Researcher: The surface this nanobody covers is a helix with neighbouring loops and strands, on a FeoA-like domain protein from Bacillota, annotated as part of a ferrous iron transporter.

The target sequence is MKTLKEAKVKETVIVTAVHGSGAIKRRVMDMGITKGVQIYVRKVAPLGDPIEITVRNYELSIRKADAEIIQVETA

The starting nanobody is DVQLVESGGGLVQPGGSLRLSCAASGDTFSIFMMGWYRQAPGKQRELVATILSIGATKYADSVKGRFTISRDNAKNTVYLQMNSLRPEDTAVYYCNAISYTEDDDEYDYWGQGTLVTVSS

Backbone model:
């Protein structure tokens, strides 16, 4: 299973599932990260956290721990 | 289900201002994005502005600097402040809300629309 955490800089991925529950899942979904959405990885800070992404043409930052619950495939 | 009720449309002179409101009710806890679209006669519906529940905003190029979208999360209400209105802003303005589902999908809801007419 590939997650957004494993996506490379300048990679575009497609969300296949959002795992987890409760506050963590809600935080991810509230960023507009739903099944079928494209995410572009713009850059990754040292140590892999945070990850800077583009989703729905929004530029957002996501923590590594939140990225782990986002199952993806390469676009 | 989610119900959306728009208000604030009307007739205004060029250069004037209007503020649209859209109140969401029902099963609103999963709404993650709200926005405004507009449709002028004979044209396709187009994006005006969107806002995520986390506060991030996006605007059509044609309205940047003139329109401001905002959201009151406690009231599940989105606003569109429209300044420096032009005749080409004349359209029916539709509120849109998107919620996430238990299968990580999304579901769109639409309001009935509110007419904005910009004319002398």
């Amino acid at each position: 299973m590939k997650t957004l955490k494993e996506a490379k800089v300048k990679e575009t991925v497609i969300v296949t599932a959002v795992h987890g529950s409760g506050a963590i899942k809600r935080r991810v979904m509230d960023m507009g990260i739903t099944k079928g959405v494209q995410i572009y990885v713009r850059k990754v800070a040292p140590l892999g956290d945070p990850i800077e992404i583009t989703v729905r043409n929004y530029e957002l930052s996501i923590r590594k721990a939140d990225a782990e619950i986002i199952q993806v495939e390469t676009a | 289900d989610v119900q959306l009720v728009e208000s604030g449309g009307g007739l205004v002179q060029p250069g004037g201002s209007l503020r649209l409101s859209c109140a969401a009710s029902g099963d609103t806890f999963s709404i993650f994005m709200m926005g405004w679209y507009r449709q002028a006669p004979g044209k396709q519906r187009e994006l005006v502005a969107t806002i995520l529940s986390i506060g991030a905003t996006k605007y059509a190029d044609s309205v940047k600097g003139r329109f401001t979208i905002s959201r009151d999360n406690a009231k599940n209400t989105v606003y569109l402040q429209m300044n420096s209105l032009r005749p080409e802003d004349t359209a029916v303005y539709y509120c849109n809300a998107i919620s996430y589902t238990e299968d990580d999908d999304e579901y769109d809801y639409w309001g009935q629309g509110t007419l904005v007419t910009v004319s002398s």

How do they meet?

Modeller: Every structure and outcome here comes from prediction, and none from measurement. Numbering runs sequentially along each chain, without an antibody scheme. The target's helix presents K25, R26, M29, D30 and M31, its loops G32, T34, K35, R56 and N57, and its strands V18, Y58 and L60. All three of the nanobody's binding loops, the CDRs, reach this patch. Each candidate mutates the current lead, initially the starting nanobody, and is compared with it.

Researcher: What does E106W do in CDR3?

Modeller: Predicted affinity falls. The glutamate forms a hydrogen bond with target T34 and a salt bridge with target R56, whereas tryptophan only rests against T34. A bulky ring may suit this polar spot less than a flexible, charged side chain.

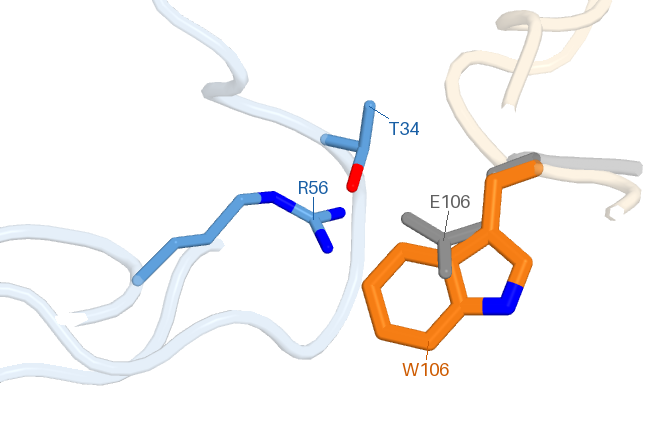
E106W beside target T34 and R56, with the old side chain gray, the new one orange and target residues blue. Only one of the repeated predictions is pictured each time, with dashes for its possible hydrogen bonds; some don't hold up in repeat predictions, and the text doesn't count them.

Researcher: And Y100E, in the same loop?

Modeller: It is predicted to be very damaging. Tyrosine lies against target M29. Glutamate touches M29 and T34, but binder D104 loses its hold on target V18 and its backbone hydrogen bond to K35. The ring probably gives the methionine a better nonpolar partner and helps position the loop.

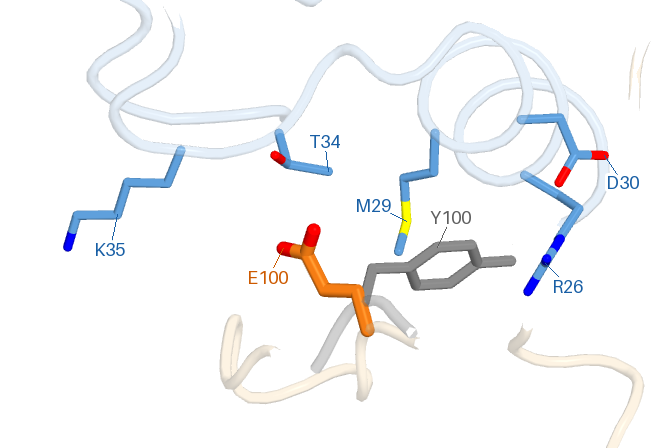
Y100E with target R26, M29, D30, T34 and K35.

Researcher: How does F29V fare in CDR1?

Modeller: It scores about level with the current lead and is not kept. Phenylalanine hydrogen-bonds to target R26 through the backbone, while valine has no lasting contact. Neither that bond nor the ring seems to matter much.

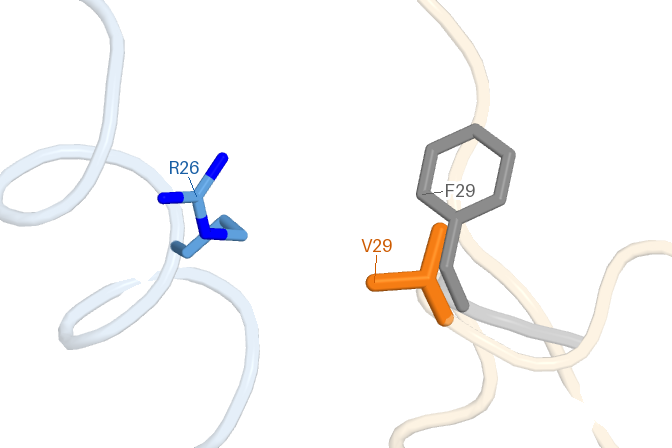
F29V near target R26.

Researcher: What about F32Q, further along CDR1?

Modeller: Predicted affinity falls sharply. Phenylalanine nestles against target D30, G32, T34 and R56, and with glutamine the complex cannot be placed reliably. I infer that a flat, nonpolar ring fits this surface, where target G32 has no side chain to get in its way.

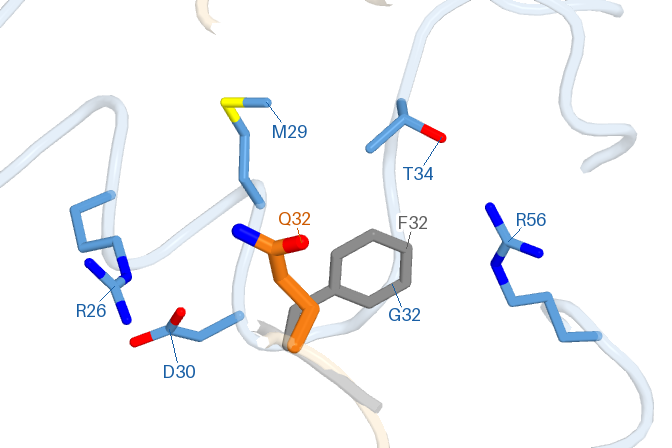
F32Q with target D30, G32, T34 and R56.

Researcher: In CDR2, what comes of L52V?

Modeller: That candidate scores far below the current lead. Leucine meets a hydrophobic cluster of target M31, Y58 and L60, but valine yields no dependable binding arrangement. It is also hydrophobic, so its shorter reach or different branching is the likely problem.

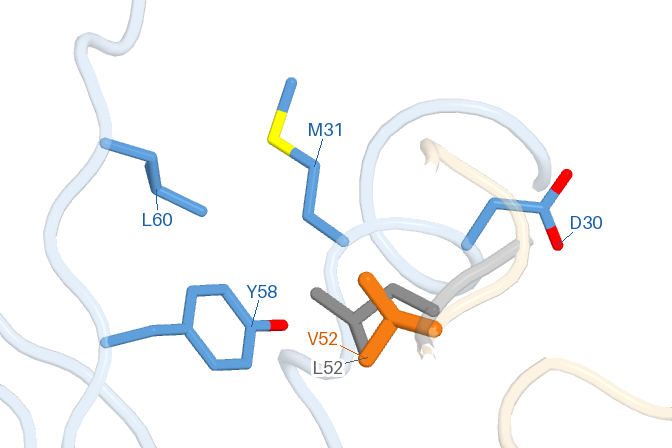
L52V with target M31, Y58 and L60.

Researcher: What happens with I54K+D104N, in CDR2 and CDR3?

Modeller: The pair is predicted to be damaging. Isoleucine covers target D30 and M31, while lysine only grazes D30. Asparagine keeps the aspartate's hydrogen bonds to target V18 and K35, but loses its salt bridge with K25. Either the lost nonpolar contact or the lost charge could be responsible.

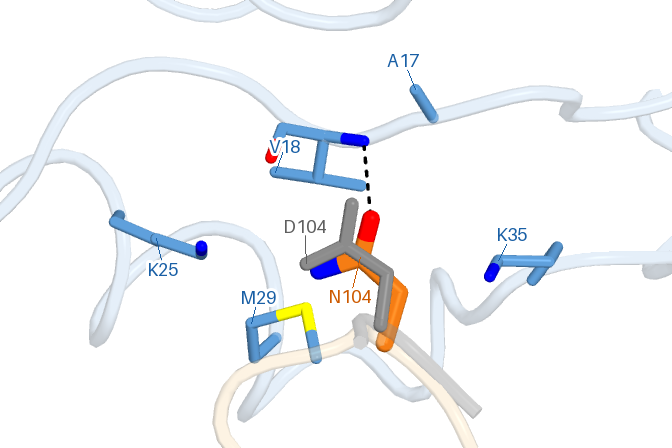
D104N with target V18, K25, M29 and K35.

Researcher: How about F32Y in CDR1?

Modeller: Predicted affinity falls steeply. Tyrosine adds just a hydroxyl, yet no trustworthy complex emerges. The site formed by target D30, G32, T34 and R56 may lack room or a bonding partner for that group.

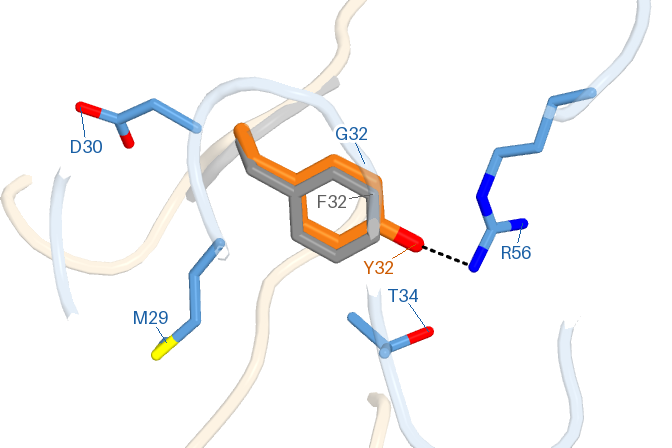
F32Y with target D30, G32, T34 and R56.

Researcher: And its neighbour, M33E?

Modeller: This is predicted to be highly advantageous, and it becomes the current lead. Methionine leans on target R56 and Y58. Glutamate stays against Y58 and adds a hydrogen bond to it, which plausibly explains the gain. Although target R56 is nearby, no salt bridge with it appears here.

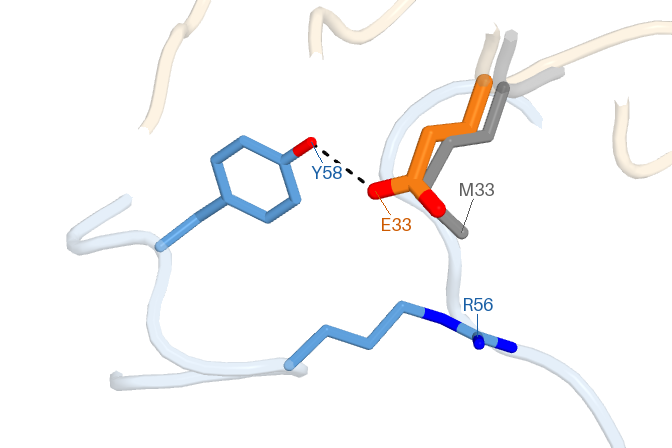
M33E with target R56 and Y58.

Researcher: With E33 in place, what does K58E+D104M do in CDR2 and CDR3?

Modeller: It scores well below the current lead, a large loss. Binder K58 donates a hydrogen bond to the backbone of target R56, which glutamate cannot do, though it touches N57 and Y58. Methionine adds contact with target A17 and M29, but gives up the K25 salt bridge and the V18 hydrogen bond. The new contacts apparently don't replace the polar ones, but I can't divide the blame between the mutations.

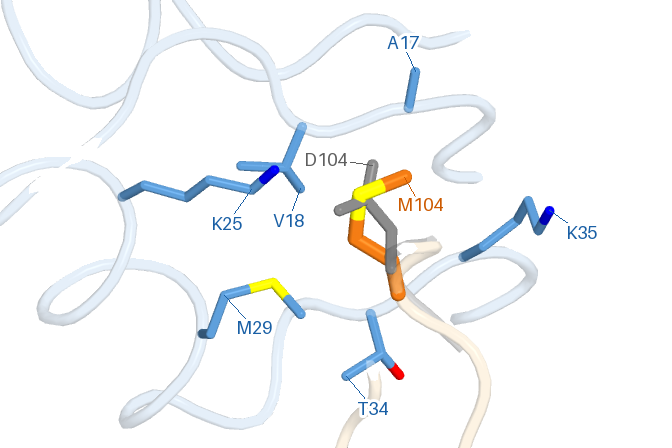
D104M with target A17, V18, K25, M29 and K35.

Researcher: What does F32Y do on this background?

Modeller: It is predicted to be damaging. This time the ring is placed against target D30 and G32, but it loses T34 and R56, and binder D104 lets go of target V18. That fits the idea that the hydroxyl keeps the ring from seating fully.

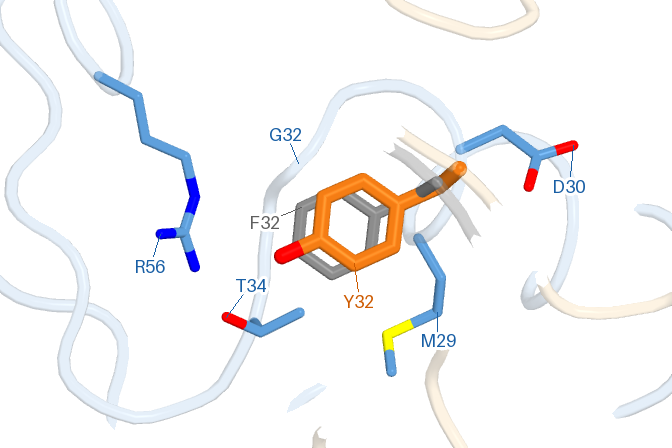
F32Y on the E33 background, with target D30, G32, T34 and R56.

Researcher: What is the outcome for F29S+A56P, in CDR1 and CDR2?

Modeller: Predicted affinity rises, and both mutations pass into the current lead. Binder F29 by now only brushes target R26, and serine restores the backbone hydrogen bond. Proline extends alanine's contact with target Y58 to L60 as well, while binder L52 loses touch with target M31. Proline may add nonpolar surface and stiffen the loop, but neither mutation is isolated here.

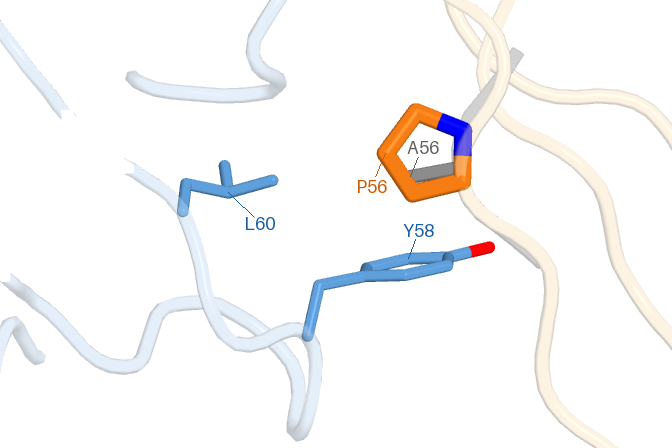
A56P with target Y58 and L60.

Researcher: And Y100R+D105H in CDR3?

Modeller: Together they are predicted to be severely damaging. Arginine keeps tyrosine's contact with target M29 and trades a hydrogen bond to R26 for one to T34, but brings positive charge near target R56. Histidine loses the aspartate's faint contact with target T34 and K35, and neighbouring CDR3 hydrogen bonds to V18 and K35 disappear. As with Y100E, removing the ring may unsettle the loop, though D105H could contribute.

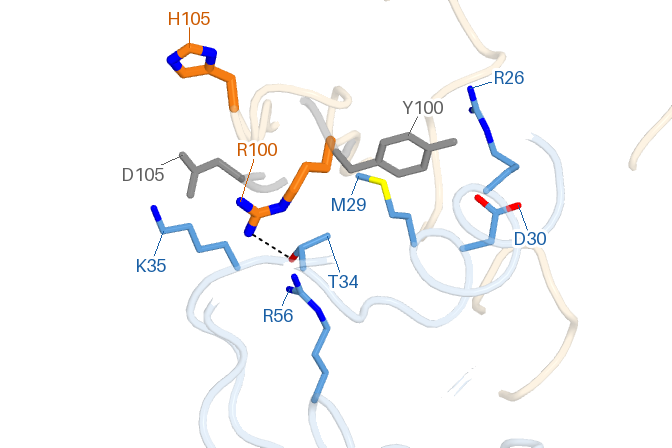
Y100R+D105H with target R26, M29, T34, K35 and R56.

Researcher: How does T101D in CDR3 compare?

Modeller: It scores below the current lead. Neither threonine nor aspartate holds a contact with the target, so the effect is probably indirect. Binder D105 gains a salt bridge with target K35, while binder D104 loses V18 and its backbone bond to K35. An extra acid may reshape this already acidic loop.

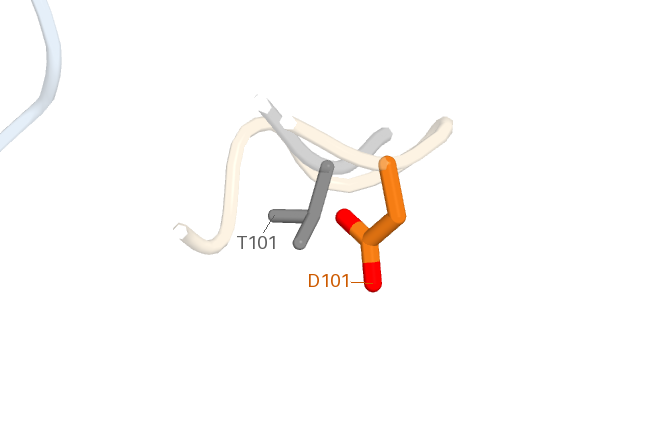
T101D, with no target residue close enough to draw.

Researcher: What about reversing a charge with E106R?

Modeller: It is predicted to be tolerated, with essentially no change, and the current lead stays. Arginine still touches target T34, but loses the hydrogen bond there and sets a like charge beside target R56. Meanwhile binder E33 forms a salt bridge with R56, which may compensate. So the salt bridge from position 106 looks dispensable, at least with E33 present.

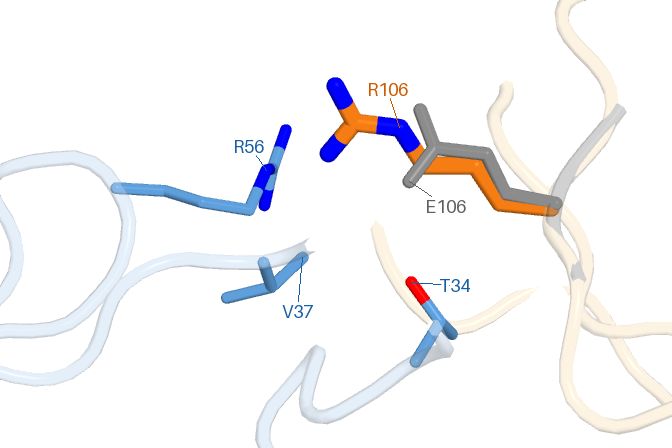
E106R with target T34, V37 and R56.

Researcher: What follows from E33Q+D104G, in CDR1 and CDR3?

Modeller: Predicted affinity falls. Glutamine retains the glutamate's hydrogen bond and contact with target Y58. Glycine keeps the backbone bond to target K35, but loses V18 and the K25 salt bridge. The visible losses are mostly at position 104, although removing the charge at 33 could matter too.

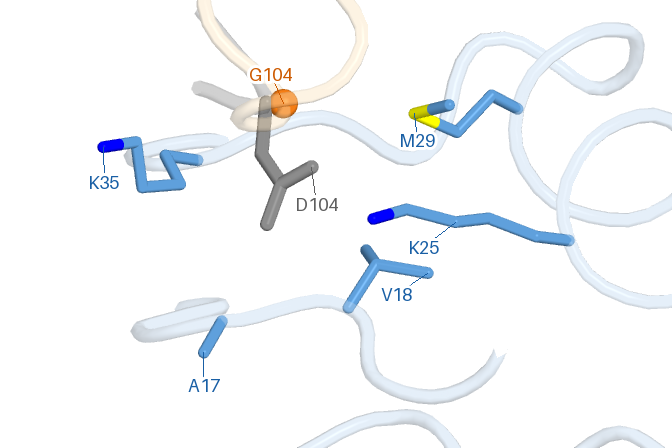
D104G with target V18, K25, M29 and K35.

Researcher: And I51L+T57I in CDR2?

Modeller: The candidate scores below the current lead. Both positions only skim target Y58 before and after, and binder L52 regains target M31. These contacts don't explain the decline.

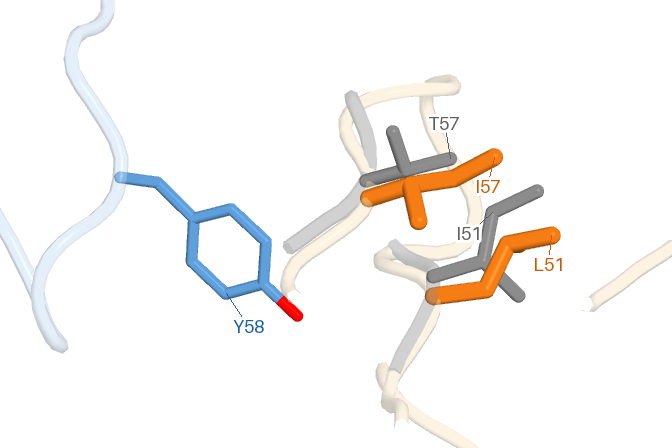
I51L+T57I near target Y58.

Researcher: What does P56T do in that loop?

Modeller: It is predicted to be damaging. Threonine touches target Y58 and L60 just as proline does. With the same partners, the difference may lie in proline's rigid backbone or its nonpolar ring.

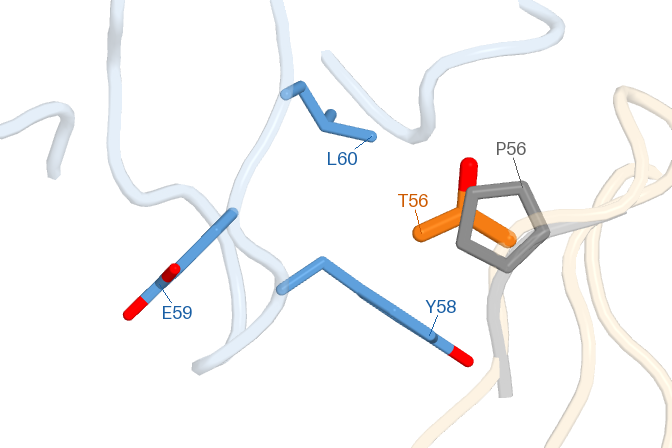
P56T with target Y58, E59 and L60.

Researcher: How about I98A, at the base of CDR3?

Modeller: Predicted affinity rises, so it joins the current lead. Neither side chain makes steady contact with the target. Binder Y100 gains a hydrogen bond to target D30, and binder D104 moves from target V18 to M29, while binder E106 loses its bond to target T34. The smaller residue may let the loop settle differently, but similar shifts occur with T101D, so contacts alone don't explain the gain.

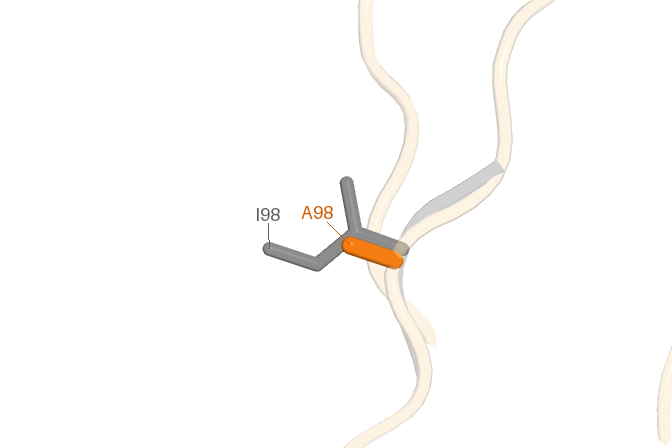
I98A, with no target residue near enough to be shown.

Researcher: Which design is best overall?

Modeller: The one carrying F29S+M33E+A56P+I98A. It scores far above the starting nanobody, and its interface is predicted with confidence.

Its sequence is DVQLVESGGGLVQPGGSLRLSCAASGDTSSIFEMGWYRQAPGKQRELVATILSIGPTKYADSVKGRFTISRDNAKNTVYLQMNSLRPEDTAVYYCNAASYTEDDDEYDYWGQGTLVTVSS

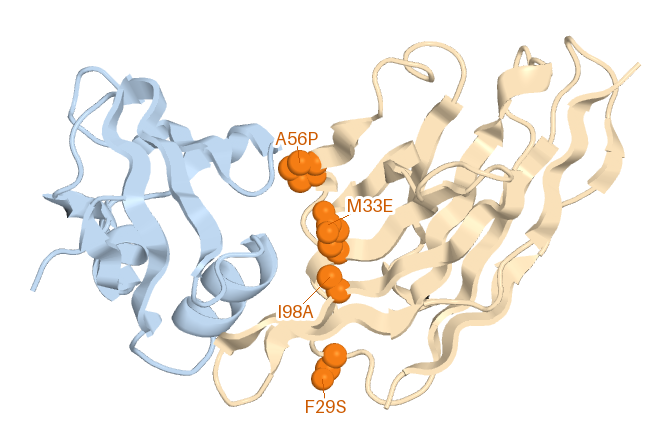
The final complex, with the target pale blue, the binder pale orange and side chains that differ from the start as orange spheres.

Researcher: So what does this target want from a binder?

Modeller: The predictions favor closely fitted nonpolar side chains with polar partners around them. They prefer phenylalanine at binder 32 against target D30, G32, T34 and R56, leucine at 52 and proline at 56 against target Y58 and L60, and tyrosine at 100 on target M29. Glutamate at binder 33 hydrogen-bonds to target Y58, as does binder T50, and brings the clearest single gain.

Binder I54 on the target helix, K58 at the backbone of target R56, and D104 paired with target K25 also look worth keeping, though the evidence comes only from paired mutations. Alanine is favored over isoleucine at binder 98, and position 29 appears permissive.

The predictions argue against glutamine or tyrosine at binder 32, shortening 52 to valine, a charge in place of the ring at 100, aspartate at 101 and tryptophan at 106, although 106 accepts either glutamate or arginine.